# A nanobody against a Microbacterium MmcQ/YjbR family protein

The surface this nanobody covers lies mostly toward the C-terminal end of its target, an MmcQ/YjbR family DNA-binding protein from Microbacterium. Two helical stretches mix charged and nonpolar side chains, then run into a tail rich in proline and glycine. A small patch from earlier in the chain lies alongside. Nothing here is measured in a laboratory: structures and outcomes alike are computed predictions.

Target sequence: MAAIEDVRALGTELERSYPVRVRGRLKFRVGQLVYVAFSLDESVMGFAFPKEEREALVGGDPRKFQMPSTSDLRFNWVHAELAALEPAEARELVVDAWRMVVPNKLARAYDLAHPGGPG

Starting nanobody: QVQLVESGGGSVQAGGSLRLSCAASGSISSFLVMGWYRQAPGKQRELVAAIDSDDTTKYADFVKGRFTISRDNAKNTVYLQMNSLKPEDTAVYYCKATIPAEPNSKRRVYYWGQGTQVTVSS

Predicted complex (target, then binder):
């Protein structure tokens, strides 16, 4: 079972990434782009995910993944229940989300440095 | 579905050399990263070497210039030249590939080979 502590370090360690708190909620940003955000109780992780693939992700495992709020449906965004994830699974979701908000050159440099993924 | 098949393992005396090969079922020019991992009994699987689509390489610290990773896109094969082998290099060596989940996707998927045994006698 994953918790925020399994992914917290990635918000600082990933290149150009920094954590912020906005109205009490922890978020990971690259520049002005939020690619991960946690609920106030830290049980739900919102993360950047292609909206074209989102319904399939949620439909395949609705206990793990949920559609975002109505106001967020227009964005590349989806929710996961952290406690329903394995720690390595949660880390891979964070890195995939980060790849969406950085240049391909940085994403590929990460892939070379971590050929097995974030672990 | 990508399949990876390792070969070239075997037994060798300390100080010897082996060349591992990893043949892929498709074009490796579209792969983002290919690499070699190893696992000795009772130990965790660890990175040995990796190479990306631009031929940029990464080596684990324990390699210390003894191993060289390379690839041949025409043969869809990645190689690990292992020189100055030590008994500590004894392990099963696994090939791994990192590929986009979909065309133009930023999501990654990973494929593993079944492994090849390397044994180095003192």
């Amino acid at each position: 079972m994953a918790a925020i502590e399994d992914v917290r370090a990635l918000g600082t360690e990933l290149e150009r990434s920094y954590p912020v708190r906005v109205r009490g909620r922890l978020k990971f940003r690259v520049g002005q782009l939020v690619y991960v955000a946690f609920s106030l109780d830290e049980s739900v992780m919102g993360f950047a995910f292609p909206k074209e693939e989102r319904e399939a992700l949620v439909g395949g495992d609705p206990r793990k993944f949920q559609m975002p709020s109505t106001s967020d449906l227009r964005f590349n965004w989806v929710h996961a229940e952290l406690a329903a994830l394995e720690p390595a699974e949660a880390r891979e979701l964070v890195v995939d989300a980060w790849r969406m908000v950085v240049p391909n050159k940085l994403a590929r440099a990460y892939d070379l440095a971590h050929p097995g993924g974030p672990g | 579905q990508v399949q990876l098949v390792e070969s070239g393992g075997g037994s060798v005396q300390a100080g010897g050399s082996l060349r591992l090969s990893c043949a892929a079922s498709g074009s490796i020019s579209s792969f983002l990263v290919m690499g070699w991992y190893r696992q000795a009994p009772g130990k965790q699987r660890e990175l040995v070497a990796a190479i990306d689509s631009d031929d940029t390489t990464k080596y684990a610290d324990f390699v210390k210039g003894r191993f060289t990773i390379s690839r041949d896109n025409a043969k869809n094969t990645v190689y690990l030249q292992m020189n100055s082998l030590k008994p500590e290099d004894t392990a099963v060596y696994y090939c791994k590939a990192t590929i986009p989940a979909e065309p133009n996707s930023k999501r990654r998927v990973y494929y593993w080979g079944q492994g090849t045994q390397v044994t180095v006698s003192s």

Residues are numbered sequentially along each chain, not by an antibody scheme. At the start, the binder's CDR2 rests on target L112 and A113, while its framework residues Y37 and L47 meet target P115. CDR3 reaches across the helices and the tail. Each round makes one or more swaps in the binder and is compared with the parent, the best design so far. Swaps are carried forward only when they yield a new parent.

## CDR3 across the helices and tail

In round 1, predicted binding with K96W+Y110D drops sharply. In the parent, binder K96 hydrogen-bonds to the backbone of target G116, while binder Y110 lies against the tail and hydrogen-bonds to target E92. The variant finds no reliable docking position. An aspartate near E92 could be repelled, and tryptophan could crowd the tail, but the two effects cannot be separated.

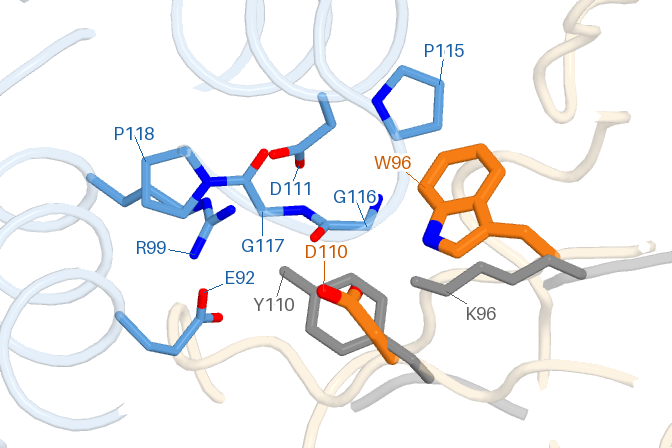
K96W+Y110D near target E92 and P115 to P118, with old side chains gray, new ones orange and target residues blue. Here and below, any dashes link polar atoms that lie close in one sampled model; only those that persist from model to model count as bonds in the text.

With T98D applied in round 2, binding is expected to be greatly reduced. Binder T98 hydrogen-bonds to the backbone of target P115, whereas the aspartate variant cannot be placed with confidence. A charged carboxylate probably sits poorly so close to a backbone carbonyl and the acidic target D111.

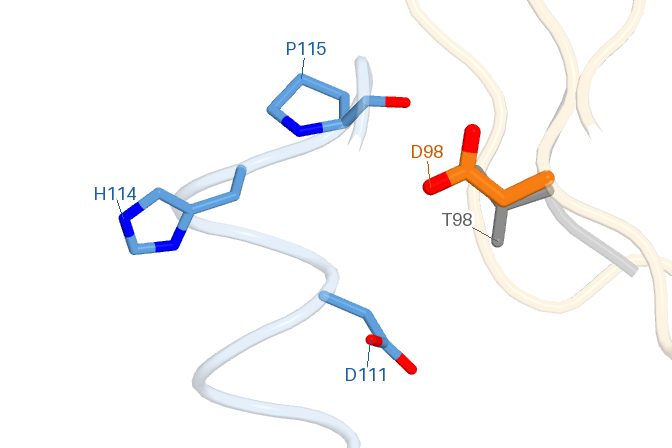
T98D beside target D111, H114 and P115.

Round 3, I51Q+K106E+R107K+R108K, is predicted to be highly unfavorable for binding. Binder I51 only grazes the target, but the three basic residues are closely engaged. Binder K106 hydrogen-bonds to target R99, V102 and N104, and binder R107 and R108 form salt bridges with target E53 and D111, respectively. Reversing one charge and shortening two side chains plausibly disrupts this network, and no dependable complex emerges.

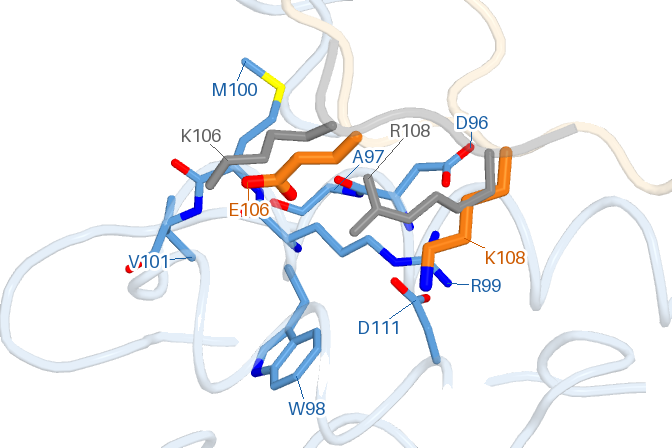
K106E+R108K near target D96 to V101 and D111, with the variant laid onto the earlier design's pose.

Given R108L+Y110R in round 4, computed binding falls steeply, again without a trustworthy arrangement of the two chains. Leucine cannot replace the salt bridge from binder R108 to target D111, and arginine lacks the aromatic ring that binder Y110 lays against target G116 and G117. Either loss may matter.

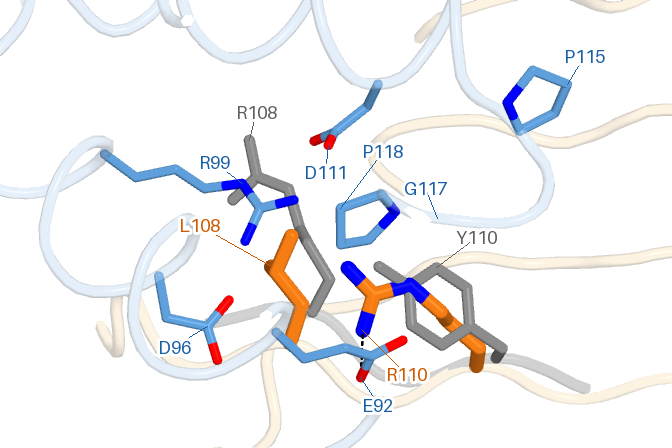
R108L+Y110R near target E92, D96, R99 and D111.

## Around target L112 and P115

With K58N applied in round 5, predicted binding is enhanced. The binder's lysine touches target L112 and A113 and hydrogen-bonds to the A113 backbone. Asparagine keeps the L112 contact and bonds to that residue's backbone instead. A short, neutral amide seems to suit this helix end better than a long, flexible cation. The variant becomes the parent.

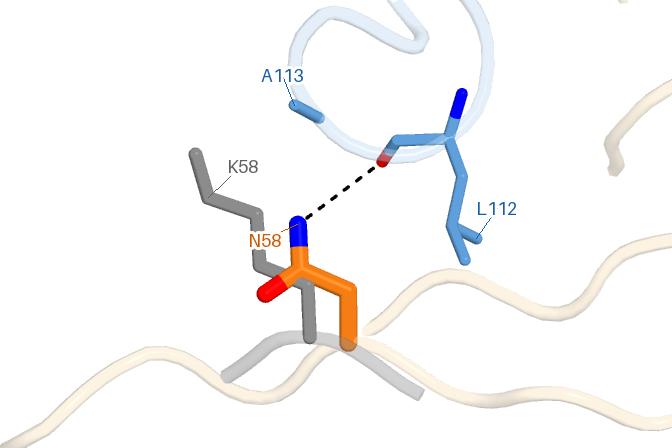
K58N beside target L112 and A113.

Round 6, T98Y, is strongly unfavorable for modelled binding. The tyrosine adds contacts, pressing on target D111 and P115 and hydrogen-bonding to the backbone of H114, P115 and G117. Binder S105 also gains a bond to target E53. However, binder S53 loses its bond to target R108, and binder R108 no longer packs against target D111. The large ring may win its contacts by disturbing the surrounding fit.

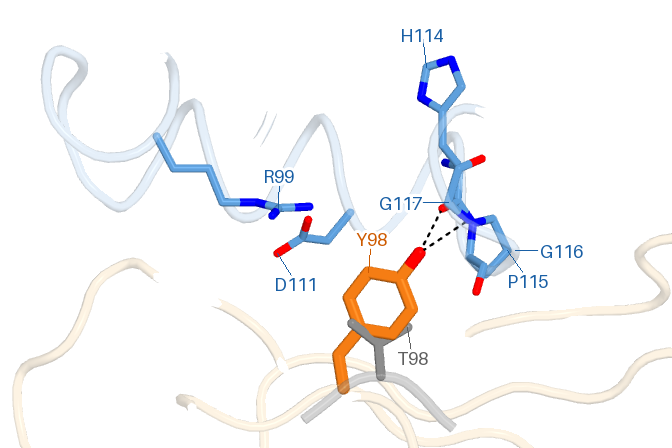
T98Y among target D111 and H114 to G117.

In round 7, predicted binding with D54E+T98A rises. Both new side chains do less directly: binder position 54 trades a salt bridge with target R108 for a glancing contact, and position 98 loses its hydrogen bond to target P115. Elsewhere, binder A50 gains contact with target L112, and binder Y110 reaches target P118 while losing its bond to E92. Alanine may give the tail room to settle, though neither swap is tested alone. Both enter the parent.

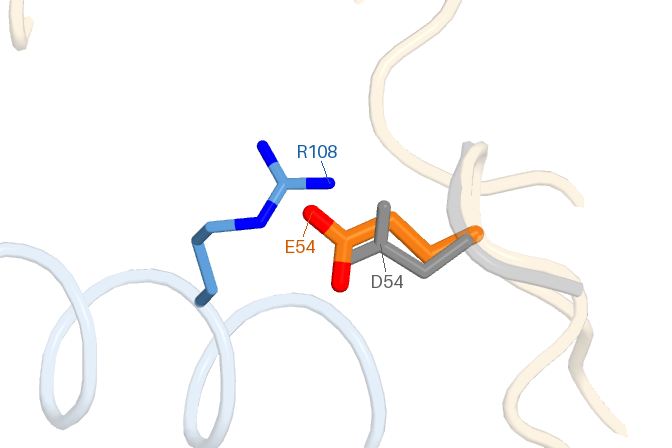
D54E beside target R108.

## The charged patch and the rim of the site

With E102L+R107D applied in round 8, expected binding is much reduced. Leucine removes a like-charge approach between binder E102 and target E53. But binder R107 gives up its salt bridge to E53 and its packing on target F49 and D96, and the replacing aspartate sits near the negative D96. That charge reversal is the likelier cause.

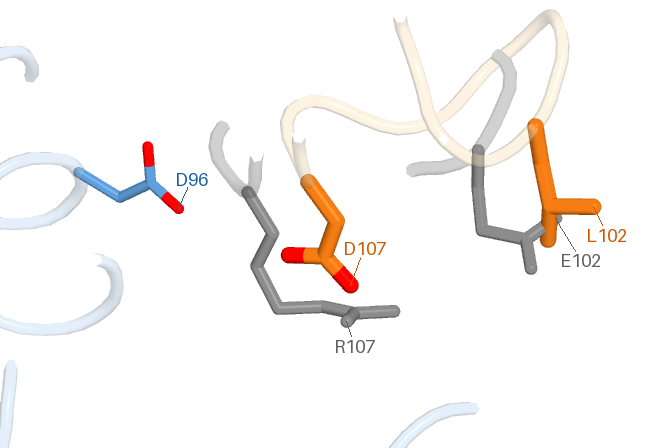
E102L+R107D near target D96, with the old binder laid onto the new pose.

Round 9, T56I+A98G+I99A+E102A, is predicted to be roughly neutral for binding. Binder I56 rests on target L112 as threonine does, and binder G98 makes a backbone hydrogen bond with target P115. Neither new alanine holds a steady contact. Removing the charge of binder E102 brings no evident gain in this combination, and the parent stays.

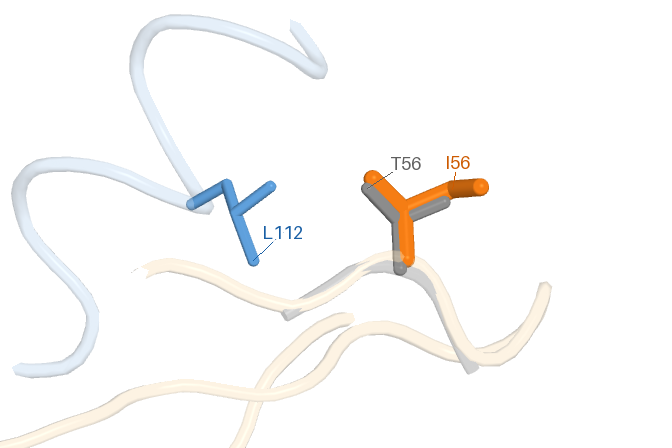
T56I beside target L112.

Given G35M+A50V+T57V+Y110Q in round 10, modelled binding drops heavily, and the binder has no convincing placement. In the parent, binder G35 and A50 lie next to target P115, where larger side chains could crowd the proline, while binder T57 merely brushes target L112. Glutamine also removes the Y110 ring, which covers target G116 to P118 and presents a hydroxyl to target R99. No single swap can be blamed.

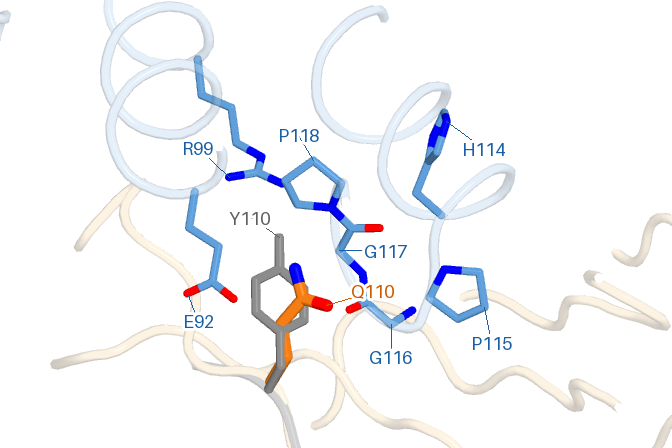
Y110Q near target E92, R99 and H114 to P118, with the variant laid onto the earlier design's pose.

With N58L+A98I+E102A+K106R applied in round 11, predicted binding is greatly reduced. Binder R106 bonds to the backbone of target R99 and V102, and A102 makes no lasting contact. Binder L58 cannot make asparagine's hydrogen bond to target L112, and I98 pushes against target D111 and P115. Binder A50 and D52 both lose their packing on L112, suggesting that bulk at position 98 may again shift the neighboring fit.

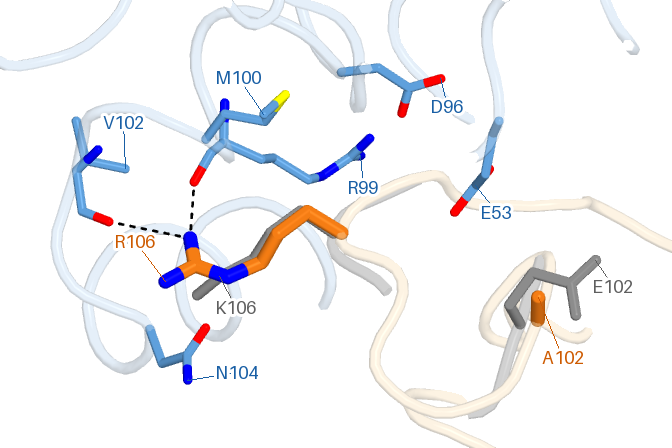
E102A+K106R near target E53, R99, M100, V102 and N104.

Round 12, L32I+Y110R, is unfavorable for computed binding. Binder I32 packs on target D111, and the new arginine forms a salt bridge with target E92 and a hydrogen bond to the P115 backbone. Yet it loses tyrosine's contact with target P118 and replaces a hydrogen bond to target R99 with a like-charge approach. With both an acid and a base nearby, this spot probably suits a neutral side chain.

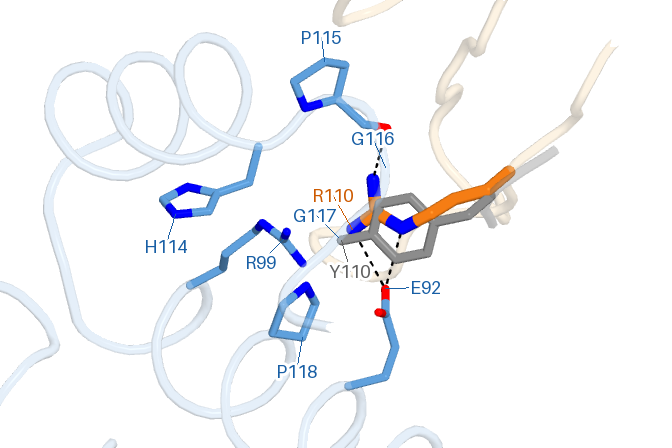
Y110R among target E92, R99 and H114 to P118.

In round 13, predicted binding with S30D+A98T declines. Binder position 30 has no stable contact before or after. Threonine restores the hydrogen bond to target P115, but binder A50 loses its packing on target L112, binder Y37 loses its packing on target G116, and binder Y110 switches its bond from target R99 to E92. This partly reverses the changes of round 7 and supports, without proving, a preference for alanine at position 98.

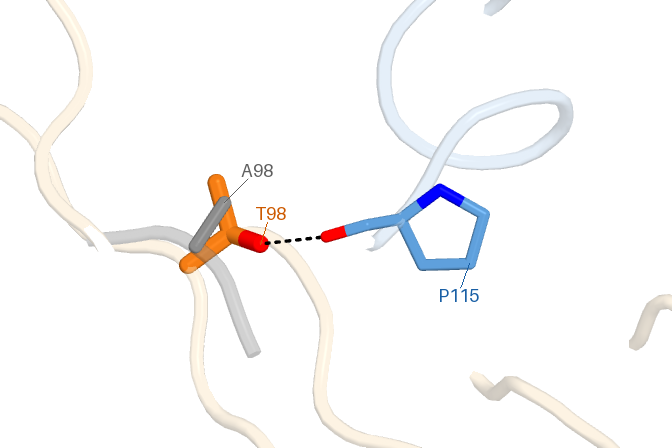
A98T beside target P115.

## CDR2 beside target R108 and L112

With S53Q+T57I applied in round 14, binding is expected to be about maintained. Glutamine loses the hydrogen bond from binder S53 to target R108, and isoleucine skims target L112 just as threonine does. That hydrogen bond appears dispensable here, and the parent is unchanged.

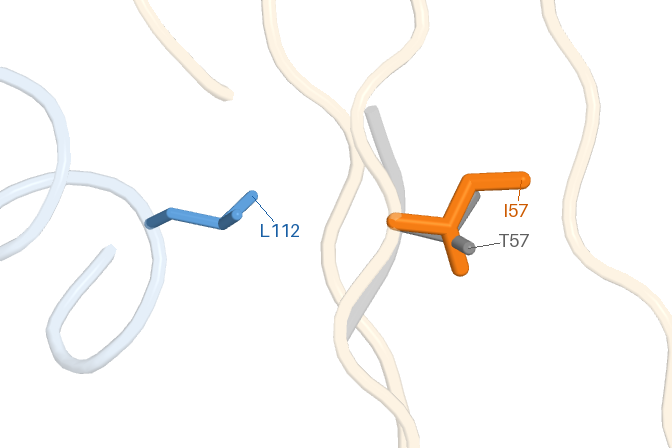
T57I beside target L112.

Round 15, M34I+S53N+T56S+I99A, is predicted to be favorable for binding. Binder N53 keeps the hydrogen bond to target R108, and S56 eases away from target L112. Binder I34 remains at the fringe of target P115, and A99 has no steady partner. The clearest gain is indirect: binder D52 forms a salt bridge with target R108. Credit cannot be divided, and all four swaps enter the parent.

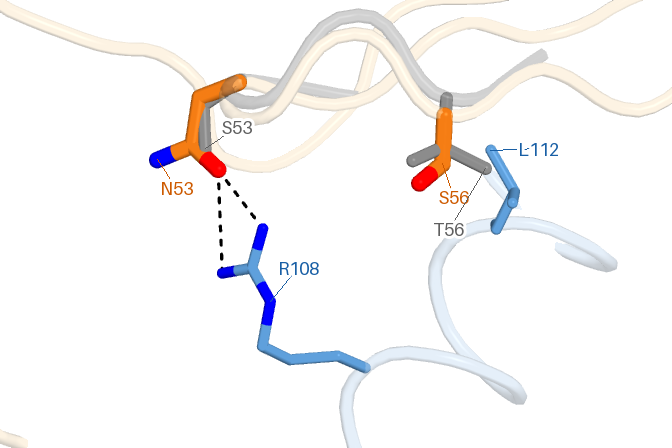
S53N+T56S beside target R108 and L112.

Given E54G+N58D in round 16, computed binding drops. In the current parent, binder E54 packs on target R108 and forms a salt bridge with it, both of which glycine forfeits. Binder D58 still touches target L112 but loses the backbone hydrogen bond, consistent with aspartate lacking asparagine's donor group. Either loss could account for the decline.

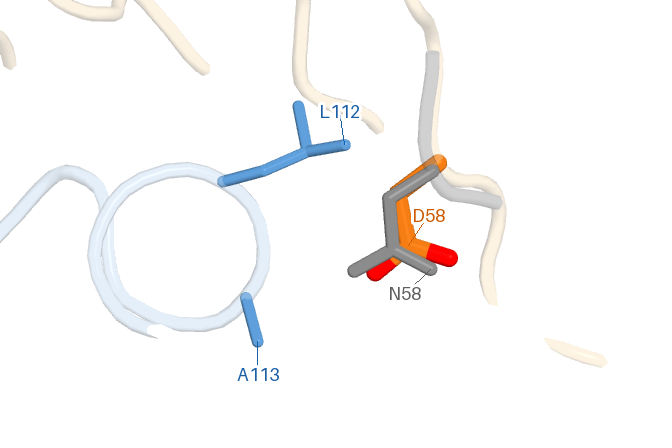
N58D beside target L112 and A113.

## CDR3 against target R99

With S105N+K106W applied in round 17, predicted binding is reduced. Binder position 105 loses its faint contact with target E53. Tryptophan keeps lysine's packing on target R99 and M100 and extends to P50 and D96. Meanwhile, binder R108 loses its backbone hydrogen bond to target D96, and binder Y110 loses its bond to target R99. The bulky ring may displace the rest of the loop.

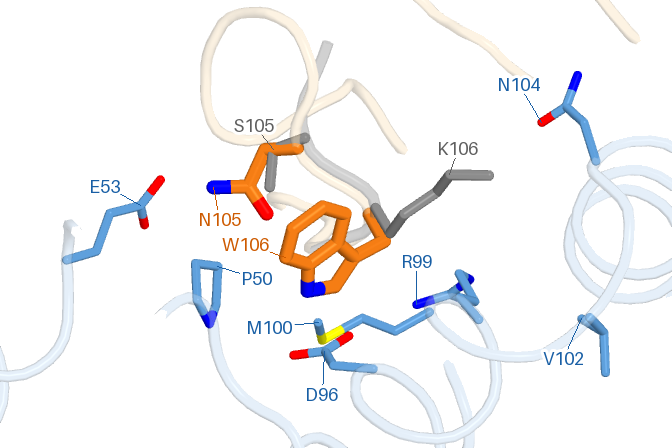
S105N+K106W near target P50, E53, D96, R99 and M100.

Round 18, I51L+R108F, is highly unfavorable for modelled binding. Binder position 51 stays marginal to target L112. Phenylalanine at binder position 108 packs on target R99 and D111 and ends the like-charge approach to R99, but the salt bridge to D111 and the backbone bond to target D96 disappear. Those polar links seem to be worth more than the repulsion removed.

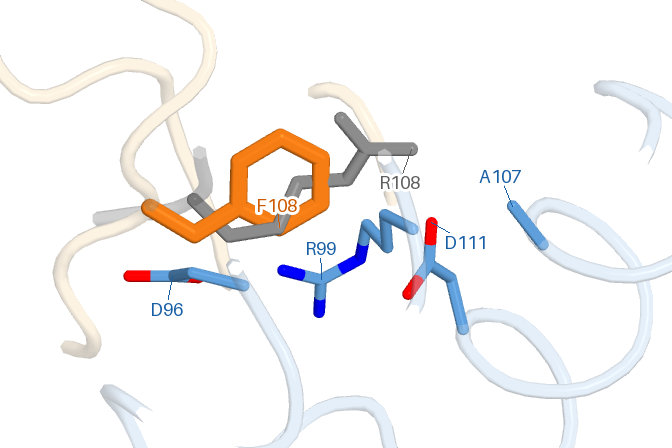
I51L+R108F is represented by its R108F swap, near target D96, R99, A107 and D111.

## The whole interface

The best design overall is the parent from round 15, which differs from the start by M34I+S53N+D54E+T56S+K58N+T98A+I99A. Its predicted binding is far better than that of the starting nanobody, and its interface is modelled with confidence.

Final nanobody: QVQLVESGGGSVQAGGSLRLSCAASGSISSFLVIGWYRQAPGKQRELVAAIDNEDSTNYADFVKGRFTISRDNAKNTVYLQMNSLKPEDTAVYYCKAAAPAEPNSKRRVYYWGQGTQVTVSS

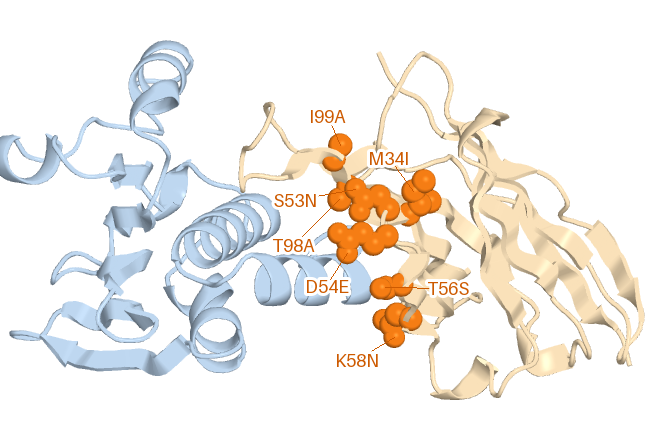
The final complex, with the target pale blue, the binder pale orange and side chains that differ from the start shown as orange spheres.

The predictions favor a binder that meets the target's charges in two places. In CDR3, arginines at 107 and 108 pair with target E53 and D111, while lysine 106 lies along target R99 and M100. In CDR2, acids at 52 and 54 gather around target R108, joined by asparagine 53. Asparagine at binder position 58 supplies a neutral hydrogen-bond donor to the backbone of target L112, and is the only gain traced to a single swap.

Around target L112 and the tail, the predictions favor a close, uncrowded fit. Binder V33, Y37, L47 and A50 cradle target P115, K96 meets target G116, and tyrosine 110 covers the tail while bonding to target R99. Binder position 98 does best small, as alanine or perhaps glycine, whereas positions 56, 57 and 99 appear more tolerant.

The changes to avoid are bulk or negative charge at binder position 98, replacement of the CDR3 residues 106 to 108 or 110, and probably enlargement of 35 or 50. Apart from position 98, these warnings rest on combined swaps. Across this surface, extra contacts at one position are not predicted to help when neighboring residues lose their own.